The surface covered by this nanobody combines a cysteine-containing loop, which carries aromatic and charged side chains, with neighbouring helices that mix greasy and polar residues. It belongs to Gin, the inhibitor of sigma-G, from a Syntrophomonadaceae bacterium.

Target sequence: MKGKPRQHTPSSGGNLLPRCYFCGEVPALGIHGGVMIKKAFICSACEQDIVNLQVGSSNYRAVINKLKEILG

Starting nanobody: QVQLQESGGGLVQAGGSLRLSCAKSGRISLSSSMGWFRQAPGKEREFVAAITWGDGITNYADSVKGRFTILRDKGMNTAYLQMNSLEPEDTAVYYCAALLLGGTSPEDVLFWGQGTQVTVSS

Computed backbone of the complex, before any changes:
Amino acid sequence: MKGKPRQHTPSSGGNLLPRCYFCGEVPALGIHGGVMIKKAFICSACEQDIVNLQVGSSNYRAVINKLKEILG
Amino acid sequence: QVQLQESGGGLVQAGGSLRLSCAKSGRISLSSSMGWFRQAPGKEREFVAAITWGDGITNYADSVKGRFTILRDKGMNTAYLQMNSLEPEDTAVYYCAALLLGGTSPEDVLFWGQGTQVTVSS
């Protein structure tokens, strides 16, 4: 039933840059402005937001847990 | 500061349909997904559905699978929850949420919307 031509797979012209692990966006400046940690890219905007998290907050704990998933 | 603007709630007869909308004011830091949770009186807030913003991968709670569809429109910066075949047990306050990737619990929510009431009468 899902044979409608709504494609989910870009052909050869699709995105070649990694998406940010946190925000899911393709980096505007390539990966130059962010960091690679093992298999994940983290863009500079999210990196900055992580640095600004308040230690001990619920958002801080949630983000740290997601980082643990990268590091395995 | 992220702003989530919800709309679309209301009263509907059992078997009916509603569409909820949640518009975001721009890029949401640290959040790769948008979704909905709901809270019925006397119950905990529970996961309903989520969609990844970038590539549109969906996840649904078992209780709504096949009846609800989550969609996003990147151009409008808006996610939608199409709710069909509504039952009285779907009555709840529905909260739009900006989520960490793969999140299905309230702990994974970075930002909540204000909530909108959905009431399904029998």

All structures here were computed, and every change in binding is a model's assessment of the interface, with nothing measured. Numbering runs sequentially along each chain and follows no antibody scheme. Mutations are always in the nanobody, and the template is the best design so far.

The first candidate was S31I + S32A + G54R, in CDR1 and CDR2. The old residues had no assignable contacts, since the starting nanobody could not be placed reliably. The combination was predicted to be beneficial and became the template. Arg54 lay against the target's Glu25 and Arg19 and hydrogen-bonded to its Gly24 backbone, while Ala32 grazed Phe22 and Cys23 and Ile31 found no steady partner. Arginine's reach may have helped anchor CDR2, despite the like charge of Arg19.

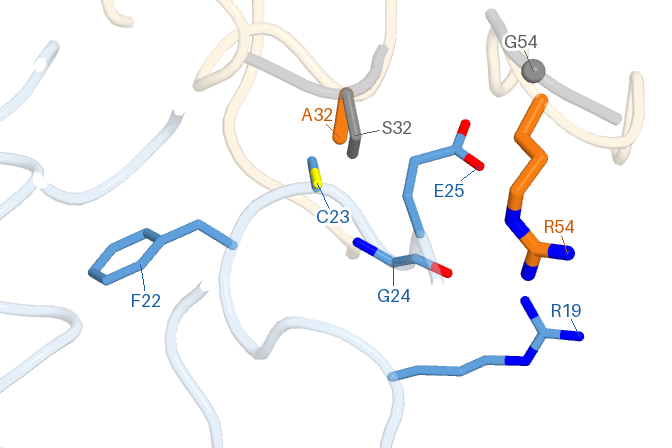
G54R and S32A near the target's Arg19, Phe22, Cys23 and Glu25, with old side chains gray, new ones orange and target residues blue. Each close-up shows one of several predicted models, with close polar atoms joined by dashes; only those that persist from model to model count as bonds in the text.

S29N + L100K + L101Y changed CDR1 and CDR3. Ser29 had touched the target's Ala45 and Asp49, Leu100 had rested on Phe22, Ala62, Val63 and Lys66, and Leu101's backbone had bonded to Lys66. This candidate outperformed in silico, so all three were kept. Asn29 added a side-chain hydrogen bond to Asp49, and Lys100 lay along Tyr21, Phe22 and Lys66, bonding to the Tyr21 backbone. Tyr101 covered Arg19 and Gly24 and paired backbones with Phe22. The binder's Arg54 and Asp108 also formed salt bridges with Glu25 and Lys66, respectively. Better polar pairing across the site probably contributed.

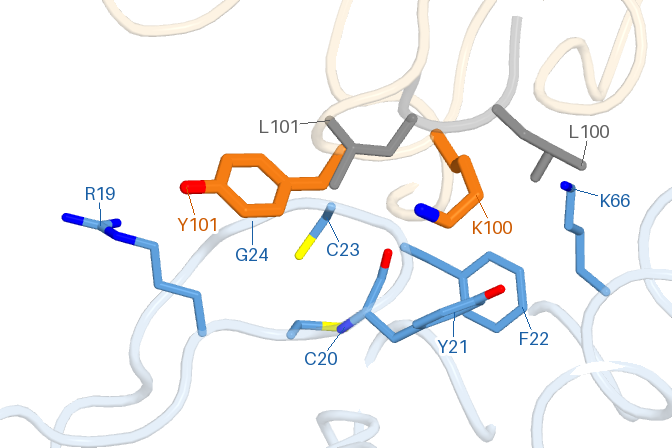
L100K and L101Y beside the target's Arg19, Tyr21, Phe22 and Lys66.

N29I + E107N replaced the CDR1 asparagine bonded to the target's Asp49 and a CDR3 glutamate whose backbone bonded to Lys66. The pair was expected to reduce affinity sharply and was dropped. No dependable binding mode emerged. A greasy side chain beside an aspartate, or a lost negative charge near a lysine, could be responsible.

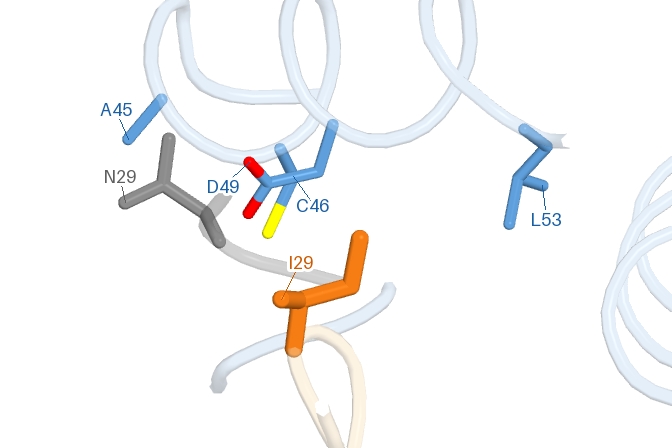
N29I near the target's Ala45, Cys46 and Asp49.

In I28L + N29Y + V109L, the outgoing Ile28 and Asn29 had both leaned on the target's Asp49, and Val109 in CDR3 had just brushed Ala62. It underperformed badly in silico. The model could not settle on an arrangement, perhaps because tyrosine crowded the helix that CDR1 lay against.

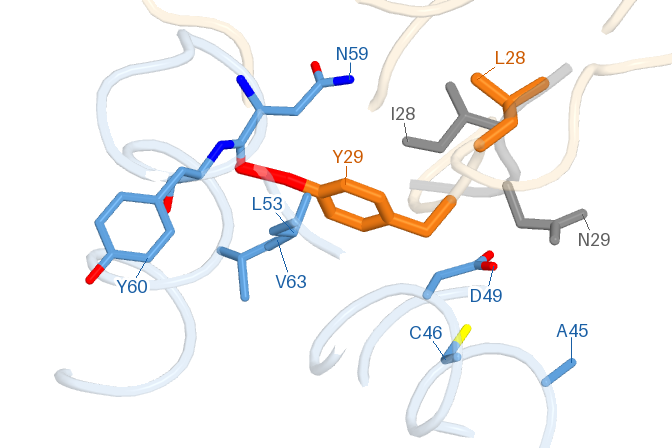
N29Y and I28L by the target's Ala45, Asp49 and Leu53.

A32M + K100F altered the alanine resting on the target's Cys23 and the lysine spanning Tyr21, Phe22 and Lys66. The prediction was strongly deleterious, with no reliable placement. Methionine may have been too long for that spot, and phenylalanine could not supply lysine's hydrogen bond.

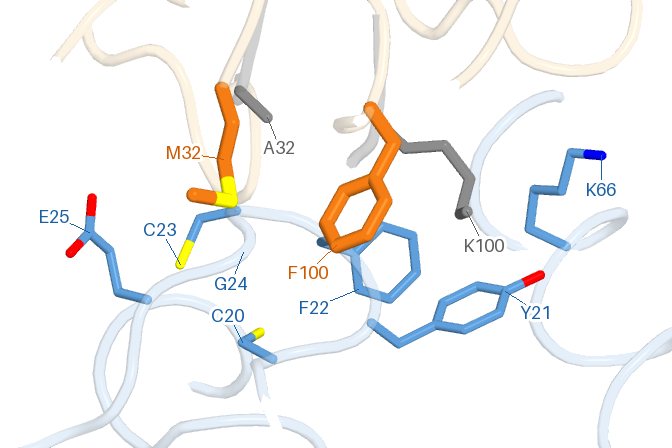
K100F and A32M, overlaid on the earlier pose, near the target's Tyr21, Phe22, Cys23 and Lys66.

Next came L30I + A32T + Y101T. Leu30, in CDR1, had nestled among the target's Phe22, Cys46, Asp49 and Ile50, with Ala32 on Cys23 and Tyr101 over Arg19 and Gly24. These mutations were predicted to destabilize the complex severely, and the docking became uncertain. All three new side chains branch close to the backbone, which may suit such close packing poorly.

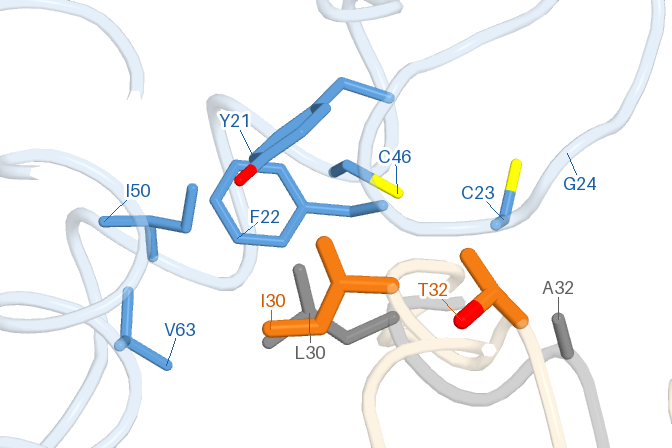
L30I and A32T near the target's Phe22, Cys23, Cys46 and Ile50.

T52K + T104L exchanged threonines in CDR2 and CDR3 that had no lasting contact with the target. The candidate was expected to enhance affinity and took over as template. Neither new residue engaged the target either. Elsewhere, the binder's Gln1 reached Ser57 and Asn59, and Val2's backbone bonded to Asn59, while the Lys100 hydrogen bond and Asp108 salt bridge disappeared. Any benefit was presumably indirect.

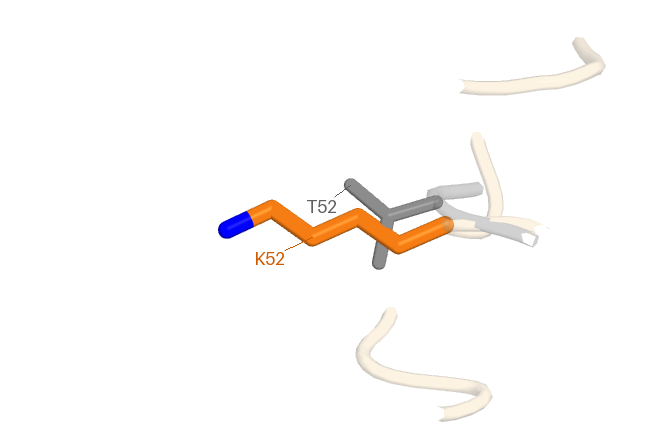
T52K, with no target residue close enough to be drawn.

N29R + L30R + L110V changed the asparagine on the target's Asp49, the nestled Leu30, and a CDR3 leucine touching Phe22. It underperformed the template by a wide margin in silico and yielded no trustworthy complex. Even with Asp49 nearby, a charge among the greasy neighbours of position 30 was probably costly.

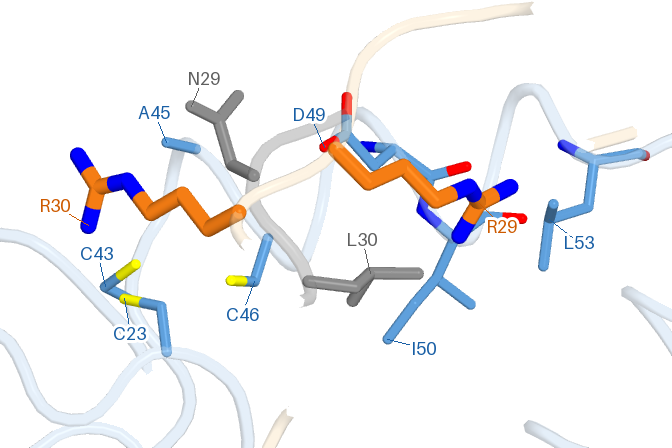
L30R and N29R, overlaid on the earlier pose, beside the target's Cys46, Asp49 and Ile50.

L30I + Y101L + L110F swapped three residues that all touched the target's Phe22, the leucines by packing and the tyrosine through its backbone. A large reduction in affinity was expected, and the nanobody's position was unresolved. The substitutions were all hydrophobic, suggesting that shape mattered around Phe22 as well as greasiness.

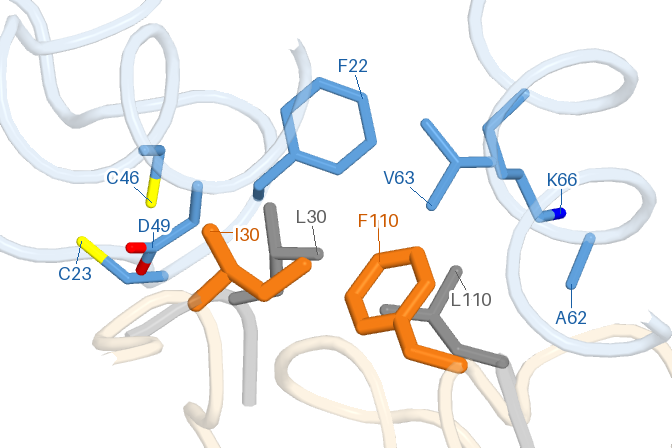
L30I and L110F around the target's Phe22, Cys46 and Val63.

A32I + R54E + E107D involved the alanine on the target's Cys23, the arginine paired with Glu25, and the glutamate at Lys66. This set was predicted to be highly deleterious and gave no convincing pose. Repulsion between Glu54 and Glu25 is a natural suspect, though isoleucine's bulk may also have mattered.

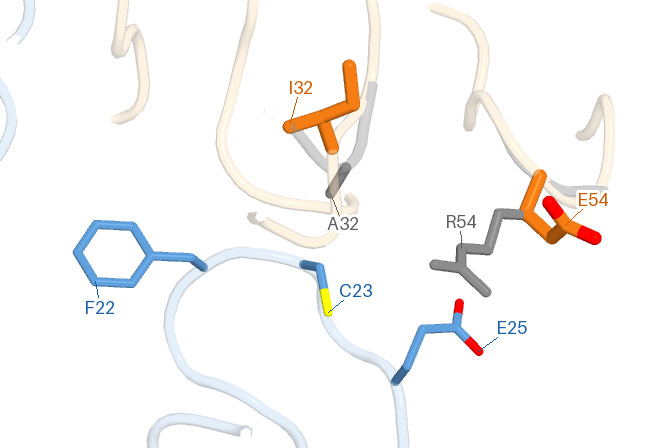
R54E and A32I, overlaid on the earlier pose, near the target's Phe22, Cys23 and Glu25.

With N29K + Y101L, the residues replaced had bonded to the target's Asp49 and covered Arg19 and Gly24, respectively. Marked destabilization of the complex was predicted. Lys29 kept the backbone bond to Asp49 but formed no salt bridge. Leu101 preserved tyrosine's contacts and added backbone pairing with Tyr21, so the contacts hardly explain a drop this large.

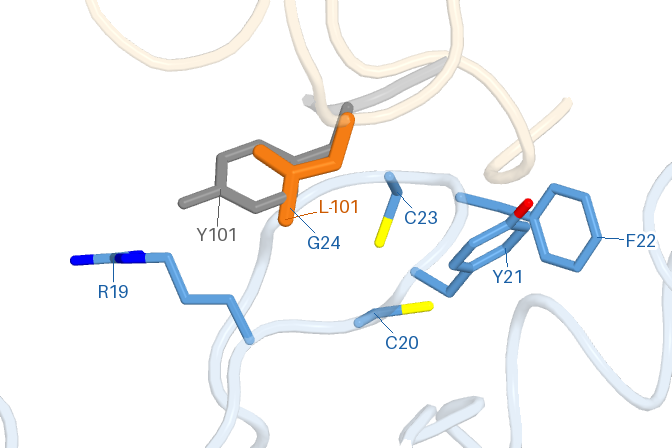
Y101L against the target's Arg19, Tyr21, Phe22 and Gly24.

I31S + L99I restored the original serine in CDR1 and altered CDR3, at positions without steady target contacts. Predicted to stabilize the complex, it became the new template. Ser31 skimmed the target's Phe22 and Cys23, and Ile99 stayed clear. The binder's Ile28 gained Asn52 and Leu53, and Gln1 moved from Asn59 to Leu53, while Asn29 lost its side-chain bond to Asp49. A small shift toward Leu53 may have improved the packing.

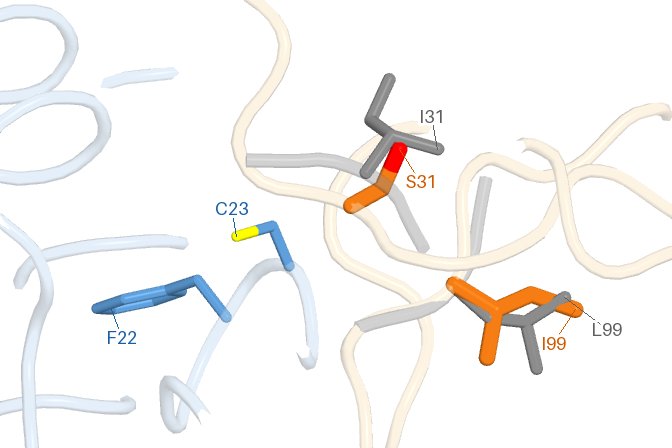
I31S and L99I, with the target's Phe22 and Cys23.

R27I + Y101H replaced a CDR1 arginine that only glanced off the target's Asp49, along with the tyrosine over Arg19 and Gly24. Affinity was expected to fall substantially. Ile27 settled on Asp49, but Ile28 lost both Asp49 and Asn52. His101 kept the Phe22 backbone pairing and Gly24 contact but no longer covered Arg19. Either loss could have contributed.

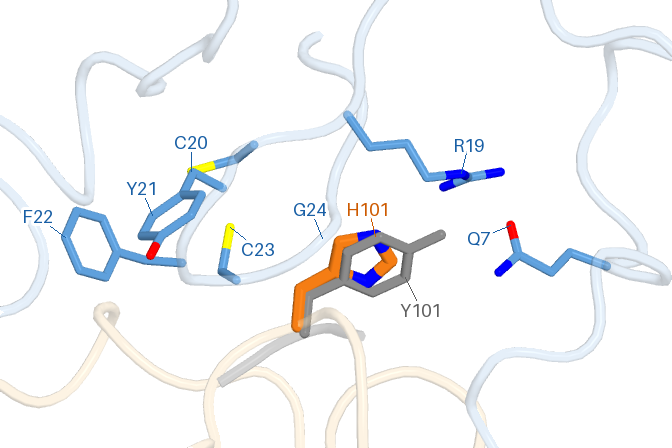
Y101H, with the old binder overlaid on the new pose, by the target's Arg19, Phe22 and Gly24.

A32P + R54L revisited the residues facing the target's Cys23 and Glu25. In silico, it underperformed heavily. Pro32 still touched Cys23, but Leu54 made no stable contact, and the binder's Ile28 left Asn52 and Leu53. The missing salt bridge is a plausible cause, although proline could also have distorted CDR1.

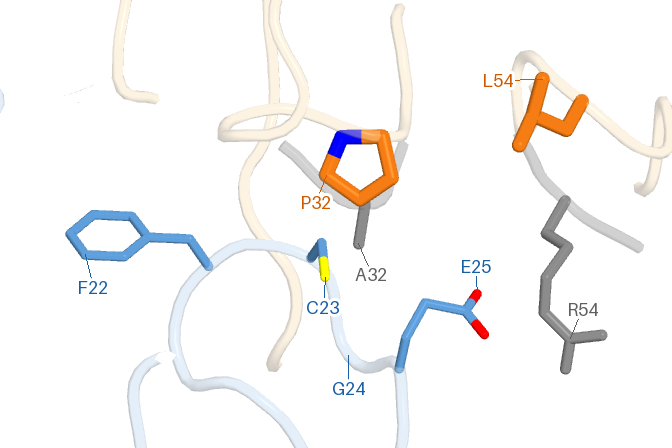
A32P and R54L near the target's Cys23, Gly24 and Glu25.

N29S + R54S + E107S put serine in place of the residues bonded to the target's Asp49, Glu25 and Lys66. It was predicted to be very deleterious, leaving the binding mode undefined. Ser29 had been tolerated in an earlier template, so the charges removed at 54 and 107 seem the likelier explanation.

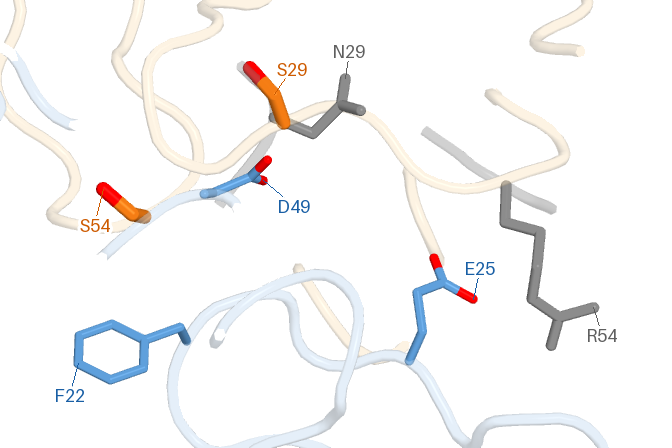
N29S and R54S with the target's Glu25 and Asp49.

I28T + T58P + K100R changed the isoleucine on the target's Asp49, Asn52 and Leu53, a non-contacting CDR2 threonine, and the lysine along Tyr21, Phe22 and Lys66. The mutations were expected to reduce affinity, and the template stayed. Thr28 barely reached Asp49, and Pro58 stayed off the target. Arg100 hydrogen-bonded to Tyr21 but lost Phe22 and sat near the like charge of Lys66. Lost packing and repulsion probably outweighed the new bonds.

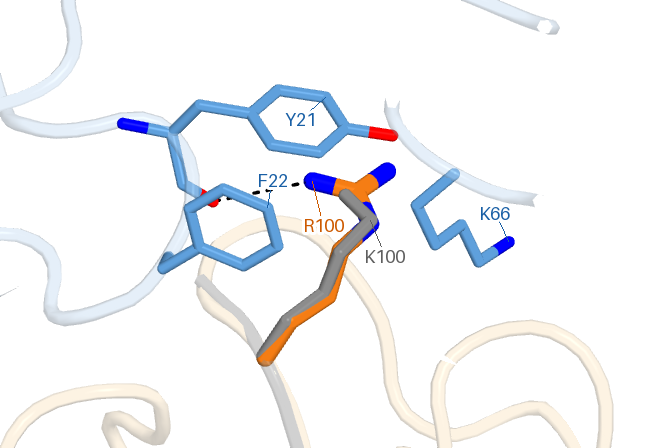
K100R beside the target's Tyr21, Phe22 and Lys66.

The best design overall carried S29N + S32A + T52K + G54R + L99I + L100K + L101Y + T104L. It far outperformed the starting nanobody in silico, with a confidently modelled interface.

Its sequence: QVQLQESGGGLVQAGGSLRLSCAKSGRINLSASMGWFRQAPGKEREFVAAIKWRDGITNYADSVKGRFTILRDKGMNTAYLQMNSLEPEDTAVYYCAAIKYGGLSPEDVLFWGQGTQVTVSS

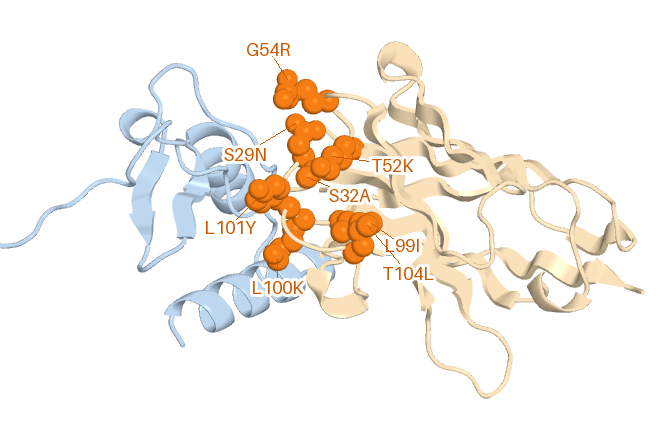
The final complex, with the target pale blue, the binder pale orange and side chains differing from the start as orange spheres.

Since no mutation was tested alone, the preferences at individual positions are inferences. In CDR1, the predictions favor Ile28 against the target's Asn52 and Leu53, a compact polar residue at 29 by Asp49, Leu30 among Phe22, Cys46 and Ile50, and a small Ala32 on Cys23. In CDR2, they favor Arg54 opposite Glu25. In CDR3, they favor Lys100 along Tyr21 and Phe22, Tyr101 over Arg19 and Gly24, Glu107 near Lys66, and hydrophobic Leu110 and Phe111 against Phe22 and Val63, respectively. The nanobody's Gln1 and Val2 add hydrogen bonds at the edge of the site. The predictions argue against bulky or greasy residues at 29, anything larger than alanine at 32, reshaping the leucines around Phe22, replacing Tyr101, and removing or reversing the positive charge at 54.